Scientist: The target is a DUF6985 domain-containing protein from Capsulimonas, with the sequence MSERVIQDPVFGTIVGDDGIWEAREPVEFLGRLILLLIDADEKAGPTEHQRQRFREFLEKRDTLKPGLEAAIFQYYQDENEMYRTFLAQDEIGEYLPTLTTPEQIWDLTAPVAIHIPRQSPEDQEDMDCDLAIEWSTSWDVEHGLKTCYRNWEIVAVVMP

The starting nanobody, numbered sequentially like the target, is EVQLVESGGGLVQPGGSLRLSCAASGRTLGISLMGWFRQAPGQEREFVALIIWFLDITDYSDSAKGRFTISRDNAKNTVYLQMNSLKPEDTGVYFCAARRYTLGALDYWGQGTQVTVSS

Colleague: All the structures and binding effects here are computed, not measured.

Scientist: The first round puts isoleucine in place of the binder's Leu33 in CDR1 and phenylalanine in place of Thr102 in CDR3. Which way does binding move?

Colleague: Neither way, by prediction, so the starting design remains the running best. Isoleucine keeps leucine's hydrophobic contact with the target's Val141, and neither side chain at 102 holds a lasting contact.

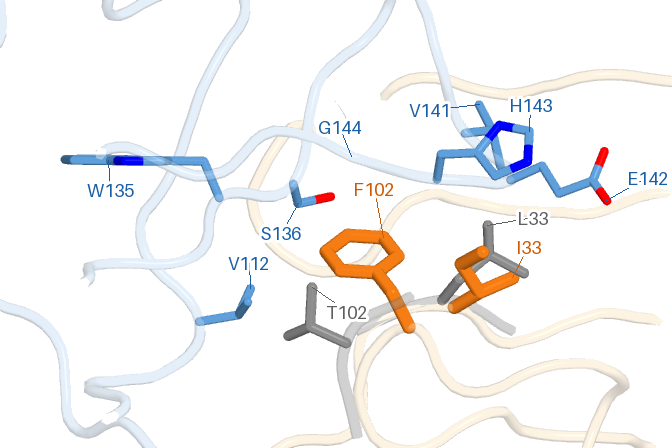
Isoleucine for Leu33 and phenylalanine for Thr102, with target residues including Val112, Val141 and Glu142; old side chains are gray, new ones orange and the target's blue. Dashes in these pictures mark polar contacts in a single prediction; the description keeps to bonds found in a majority of the models.

Scientist: Does tyrosine in place of Phe54, in CDR2, make the binder stick better?

Colleague: No, predicted binding stays roughly level, and phenylalanine stays. Both residues lie against the target's Arg32, Ala110 and Val112, with a backbone hydrogen bond to Arg32. The added hydroxyl finds no new partner.

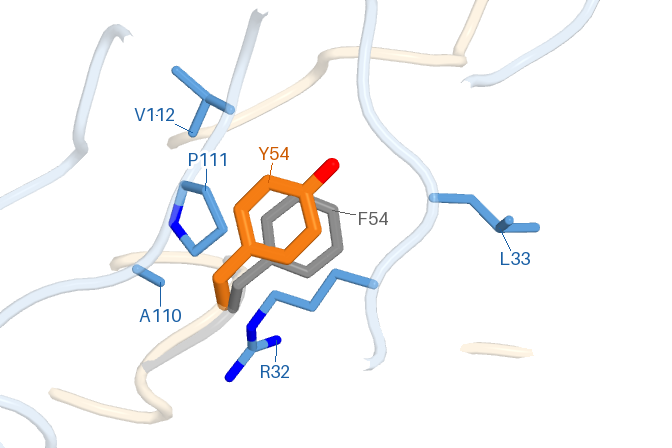
Tyrosine for Phe54, with the target's Arg32, Ala110 and Val112.

Scientist: Suppose we put threonine in place of Ser32 in CDR1 and phenylalanine in place of Asp59 in CDR2. What happens?

Colleague: Binding is predicted to improve, and this becomes the running best. Ser32 only grazes the target, whereas threonine, with its extra methyl, rests against target Val112. Asp59 just brushes target Tyr95, while phenylalanine settles against Gly93, Glu94, Tyr95 and Val141. The binder's Phe47 and Ile57 also gain contacts, with target Ile92 and Tyr95 respectively. Both mutations plausibly bury more nonpolar surface, but their shares can't be separated.

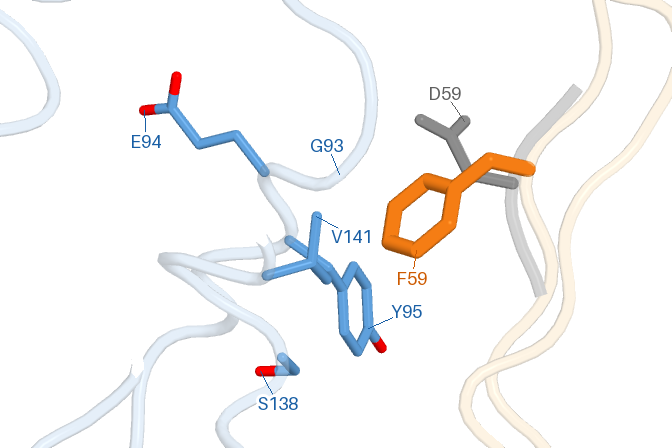
Phenylalanine for Asp59, with the target's Gly93, Glu94, Tyr95 and Val141.

Scientist: Does arginine in place of Gly30 in CDR1, with leucine in place of Phe59, impair binding?

Colleague: Yes, severely, according to the prediction, so neither is kept. Gly30 sits at the edge of target Leu35, and Phe59 covers the patch around target Tyr95. The variant has no reliable modelled placement, so there are no new contacts to interpret.

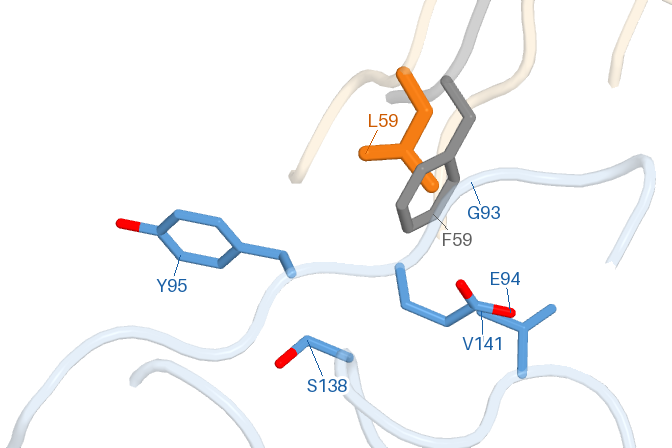
Leucine for Phe59, with the target's Gly93, Glu94, Tyr95 and Val141.

Scientist: And which direction for arginine in place of Gly30 alone?

Colleague: Sharply downward in the prediction, so glycine stays. Arg30 touches target Leu35 and forms a salt bridge with Glu22, but the binder shifts. Its Arg100 loses its own bridge to Glu22, and its Leu29 leaves target Ile34 and Leu35. The bulky newcomer seems to displace existing contacts. It could also account for the previous round, leaving leucine at 59 unjudged.

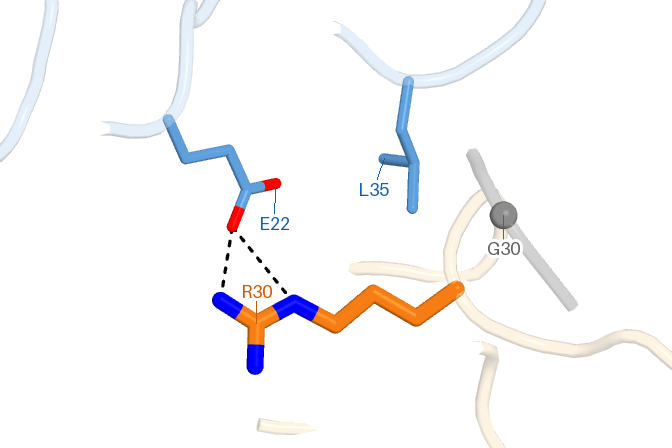
Arginine for Gly30, with the target's Glu22 and Leu35.

Scientist: Is binding any tighter with serine in place of Leu29 in CDR1 and aspartate in place of Phe59?

Colleague: No, it is predicted to be far weaker, and the pair is dropped. Leu29 nestles against the target's Pro26, Ile34 and Leu35, while serine hardly reaches Leu35. Aspartate holds none of the ring's contacts. Two hydrophobic anchors appear to go at once.

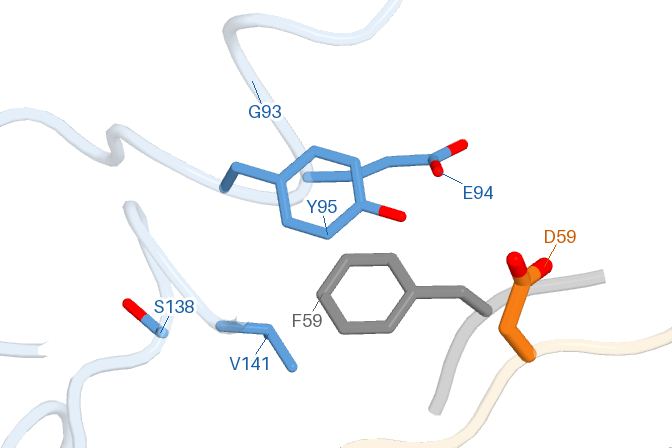
Aspartate for Phe59, with the target's Gly93, Glu94, Tyr95 and Val141.

Scientist: What would glutamate in place of Leu55, in CDR2, do?

Colleague: Predicted binding would weaken greatly, so it isn't carried forward. Leucine contacts the target's Leu108, Thr109, Ala110 and Thr137. Glutamate gives those up and puts a negative charge near target Asp107, so repulsion is a likely cause. The binder's Phe54 also slides from target Arg32 toward Leu108 and Thr109.

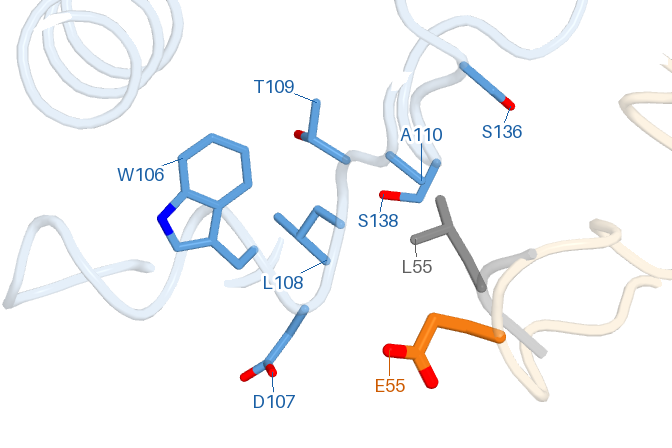
Glutamate for Leu55, with the target's Asp107, Leu108, Thr109 and Ala110.

Scientist: Does it hurt to put arginine in place of Thr32 and aspartate in place of Phe59?

Colleague: Yes, the predicted loss is large, and the running best stands. Arginine keeps threonine's contact with target Val112 and adds hydrogen bonds to the backbone of Val141 and Glu142. But aspartate trades the ring's contacts for a like charge near target Glu94, and the binder's Phe47, Ile52 and Ile57 each lose a contact. I suspect position 59, though arginine isn't tested alone.

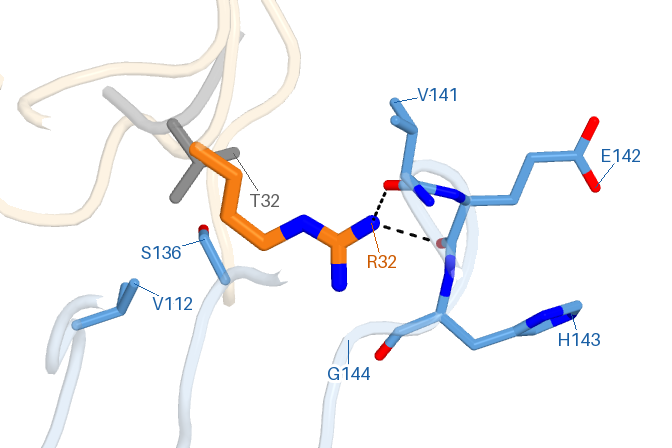
Arginine for Thr32, with the target's Val112, Val141 and Glu142.

Scientist: For asparagine in place of Arg100, in CDR3, is the change up or down?

Colleague: Down, by prediction, so arginine stays. It forms a salt bridge with target Glu22, whereas the shorter, neutral asparagine finds no stable partner. The lost charge pair is the likely reason.

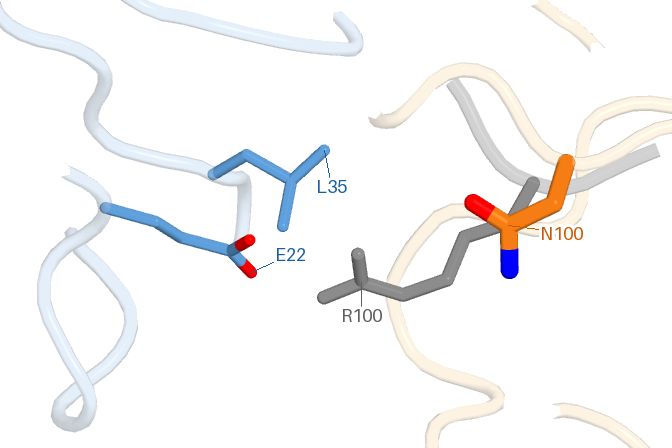
Asparagine for Arg100, with the target's Glu22 and Leu35.

Scientist: Does asparagine in place of Leu55 strengthen binding?

Colleague: Yes, predicted binding improves, making this the running best. In exchange for leucine's nonpolar contacts, asparagine hydrogen-bonds to the target's Ser138 and the backbone of Asp107. The binder's Thr32, Leu50 and Phe54 gain contacts with target Ser136, Ile92 and Leu108 respectively, though Ile57 loses some. This site appears to welcome a compact, neutral polar group, which suggests glutamate's trouble is its charge or length.

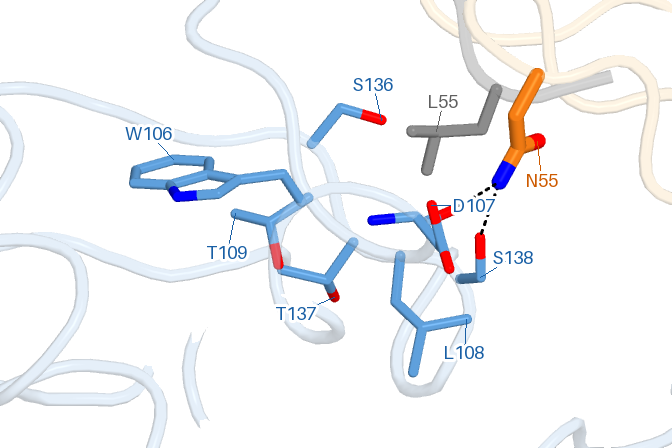
Asparagine for Leu55, with the target's Asp107, Leu108 and Ser138.

Scientist: Suppose glycine goes in place of Arg100. What follows?

Colleague: Binding is expected to weaken, so arginine stays again. The salt bridge to target Glu22 disappears, and the binder's Leu103 comes off target Leu37. Two different neutral replacements now point to the value of that positive charge.

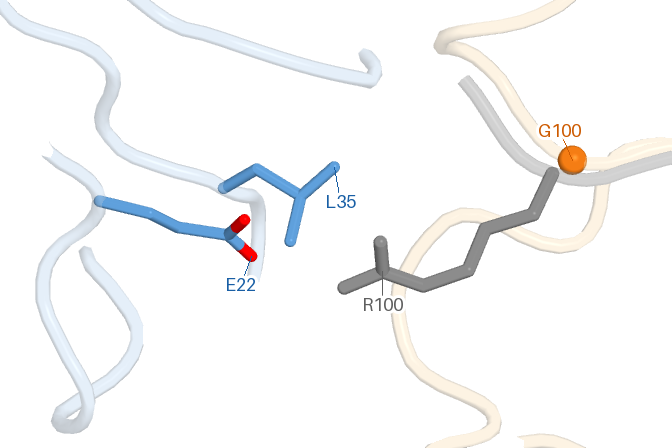
Glycine for Arg100, with the target's Glu22 and Leu35.

Scientist: With Asn55 present, do serine in place of Leu29 and aspartate in place of Phe59 impair binding?

Colleague: Yes, the predicted drop is again steep, and both are discarded. Leu29 here contacts the target's Pro26, Leu33, Ile34 and Leu35, and Phe59 its Ile92, Glu94 and Tyr95. The replacements merely skim Leu35 and Tyr95. A hydrogen bond gained from the binder's Arg99 to the backbone of target Val141 apparently can't compensate.

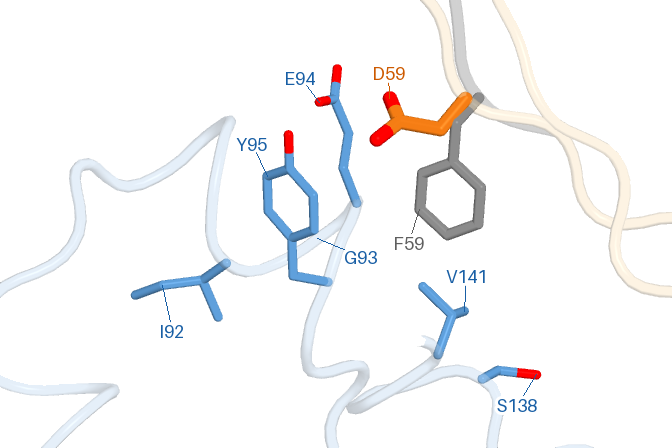
Aspartate for Phe59, with the target's Ile92, Glu94 and Tyr95.

Scientist: Which way does binding go with isoleucine in place of Tyr101 and glycine in place of Thr102, both in CDR3?

Colleague: Upward in the prediction, and this becomes the running best. Tyrosine contacts the target's Leu35, Leu37, Val112, Ala113 and Glu134, hydrogen-bonding to the last, while isoleucine keeps only Val112. Position 102 touches the target only lightly either way. Those contacts don't explain the gain. Perhaps smaller residues let the loop reseat: the binder's Leu103 leaves target Leu37 and His115 and gains a backbone hydrogen bond to Glu22, while its Arg99 bonds to the backbone of target Val141. Neither mutation can be credited alone.

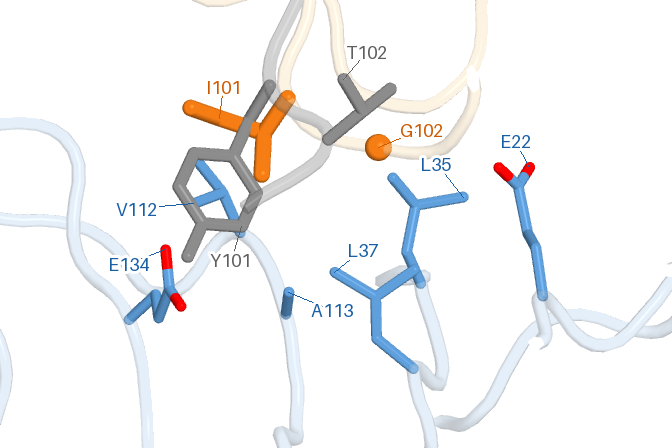
Isoleucine for Tyr101 and glycine for Thr102, with the target's Glu22, Leu35, Leu37, Val112 and Glu134.

Scientist: Does the binder hold on better with isoleucine in place of Arg27 and tyrosine in place of Leu29, both in CDR1?

Colleague: No, modelled binding is worse, so neither stays. Arg27, though close to the like-charged target Arg24, forms a salt bridge with Glu22 that isoleucine cannot make. Tyrosine keeps leucine's contacts with target Pro26, Leu33 and Leu35 but misses Ile34. CDR2 also loses contacts with target Ile92, Glu94 and Tyr95. Either mutation could be responsible.

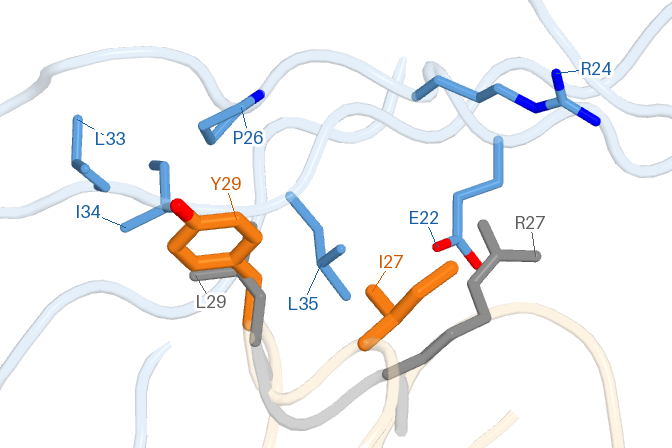
Isoleucine for Arg27 and tyrosine for Leu29, with the target's Glu22, Arg24, Pro26, Ile34 and Leu35.

Scientist: What would happen with serine in place of Thr32 and valine in place of Ile57 in CDR2?

Colleague: Predicted binding would fall a long way, so the running best is unchanged. Thr32 rests on the target's Val112 and Ser136, and Ile57 on its Tyr95. Each replacement is only one carbon smaller, yet neither keeps a firm contact. The binder shifts, with Leu29 leaving target Ile34 and Phe59 leaving Gly93. A close fit at one or both positions seems to hold it in register.

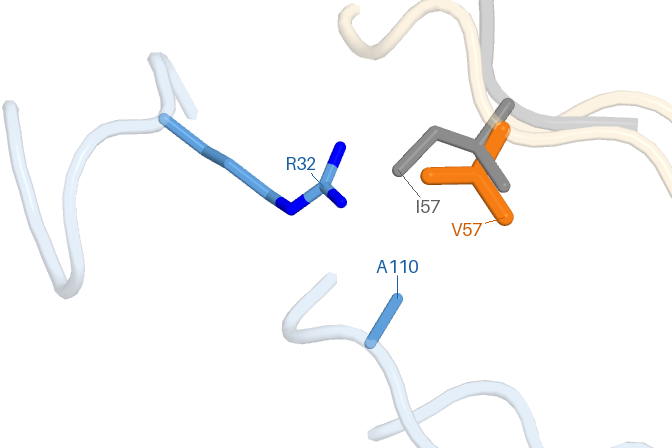
Valine for Ile57, with the old binder laid onto the new pose and the target's Arg32 and Ala110.

Scientist: Is binding harmed by serine in place of Leu29 with methionine in place of Phe54?

Colleague: Yes, heavily, in the prediction, and both are dropped. Serine again gives up leucine's hydrophobic patch. Methionine keeps most of the ring's contacts, losing target Arg32 and adding Thr137 and Ser138. The binder's Arg27 gains a salt bridge to target Glu3, but its Phe47 and Leu50 come off target Ile92. Every variant with Ser29 fares much worse, which casts suspicion on it, although it never appears alone.

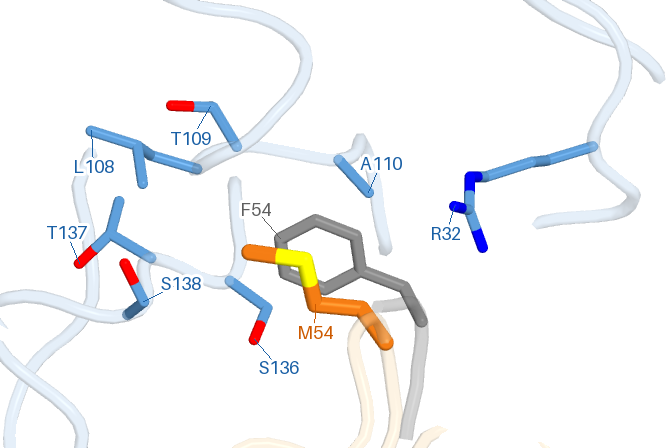
Methionine for Phe54, with the target's Arg32, Leu108, Ala110, Thr137 and Ser138.

Scientist: Which design comes out best overall?

Colleague: The one carrying Thr32, Asn55, Phe59, Ile101 and Gly102. It is predicted to bind far better than the starting design, with a confidently modelled interface. Its sequence is EVQLVESGGGLVQPGGSLRLSCAASGRTLGITLMGWFRQAPGQEREFVALIIWFNDITFYSDSAKGRFTISRDNAKNTVYLQMNSLKPEDTGVYFCAARRIGLGALDYWGQGTQVTVSS

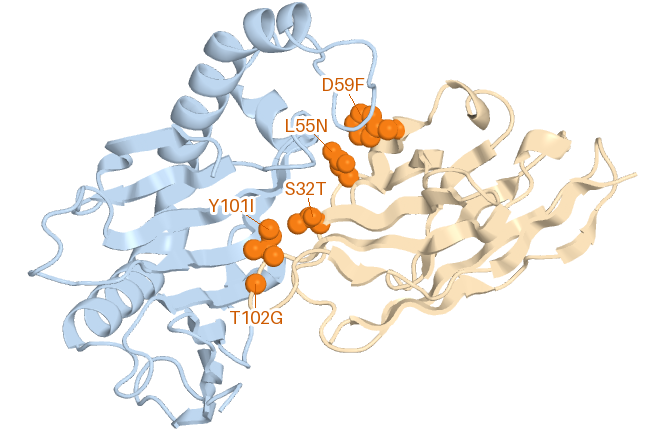
The final complex, with the target pale blue, the binder pale orange and side chains that differ from the start as orange spheres.

Scientist: So what does this target want from a binder?

Colleague: The predictions favor well-fitted nonpolar contacts at several patches. Binder Leu29 covers the target's Pro26 and Leu33 to Leu35. Phe59 and Ile57 meet target Tyr95, with Phe47 and Leu50 on Ile92. Thr32 and Ile101 meet target Val112, leucine or isoleucine at 33 meets Val141, and an aromatic ring at 54 lies by Ala110. Much of this support comes from paired mutations, so individual contributions are uncertain.

The evidence is more direct for arginine at 100, opposite target Glu22, and neutral asparagine at 55, bonding to target Asp107 and Ser138. Isoleucine at 101 and glycine at 102 are favored as a pair. The predictions argue against acidic side chains at 55 or 59, near the target's own acids, against arginine at 30, and against trimming Leu29 or the Thr32 and Ile57 pair. A new salt bridge or hydrogen bond seems to offer little when it comes at the cost of those anchors.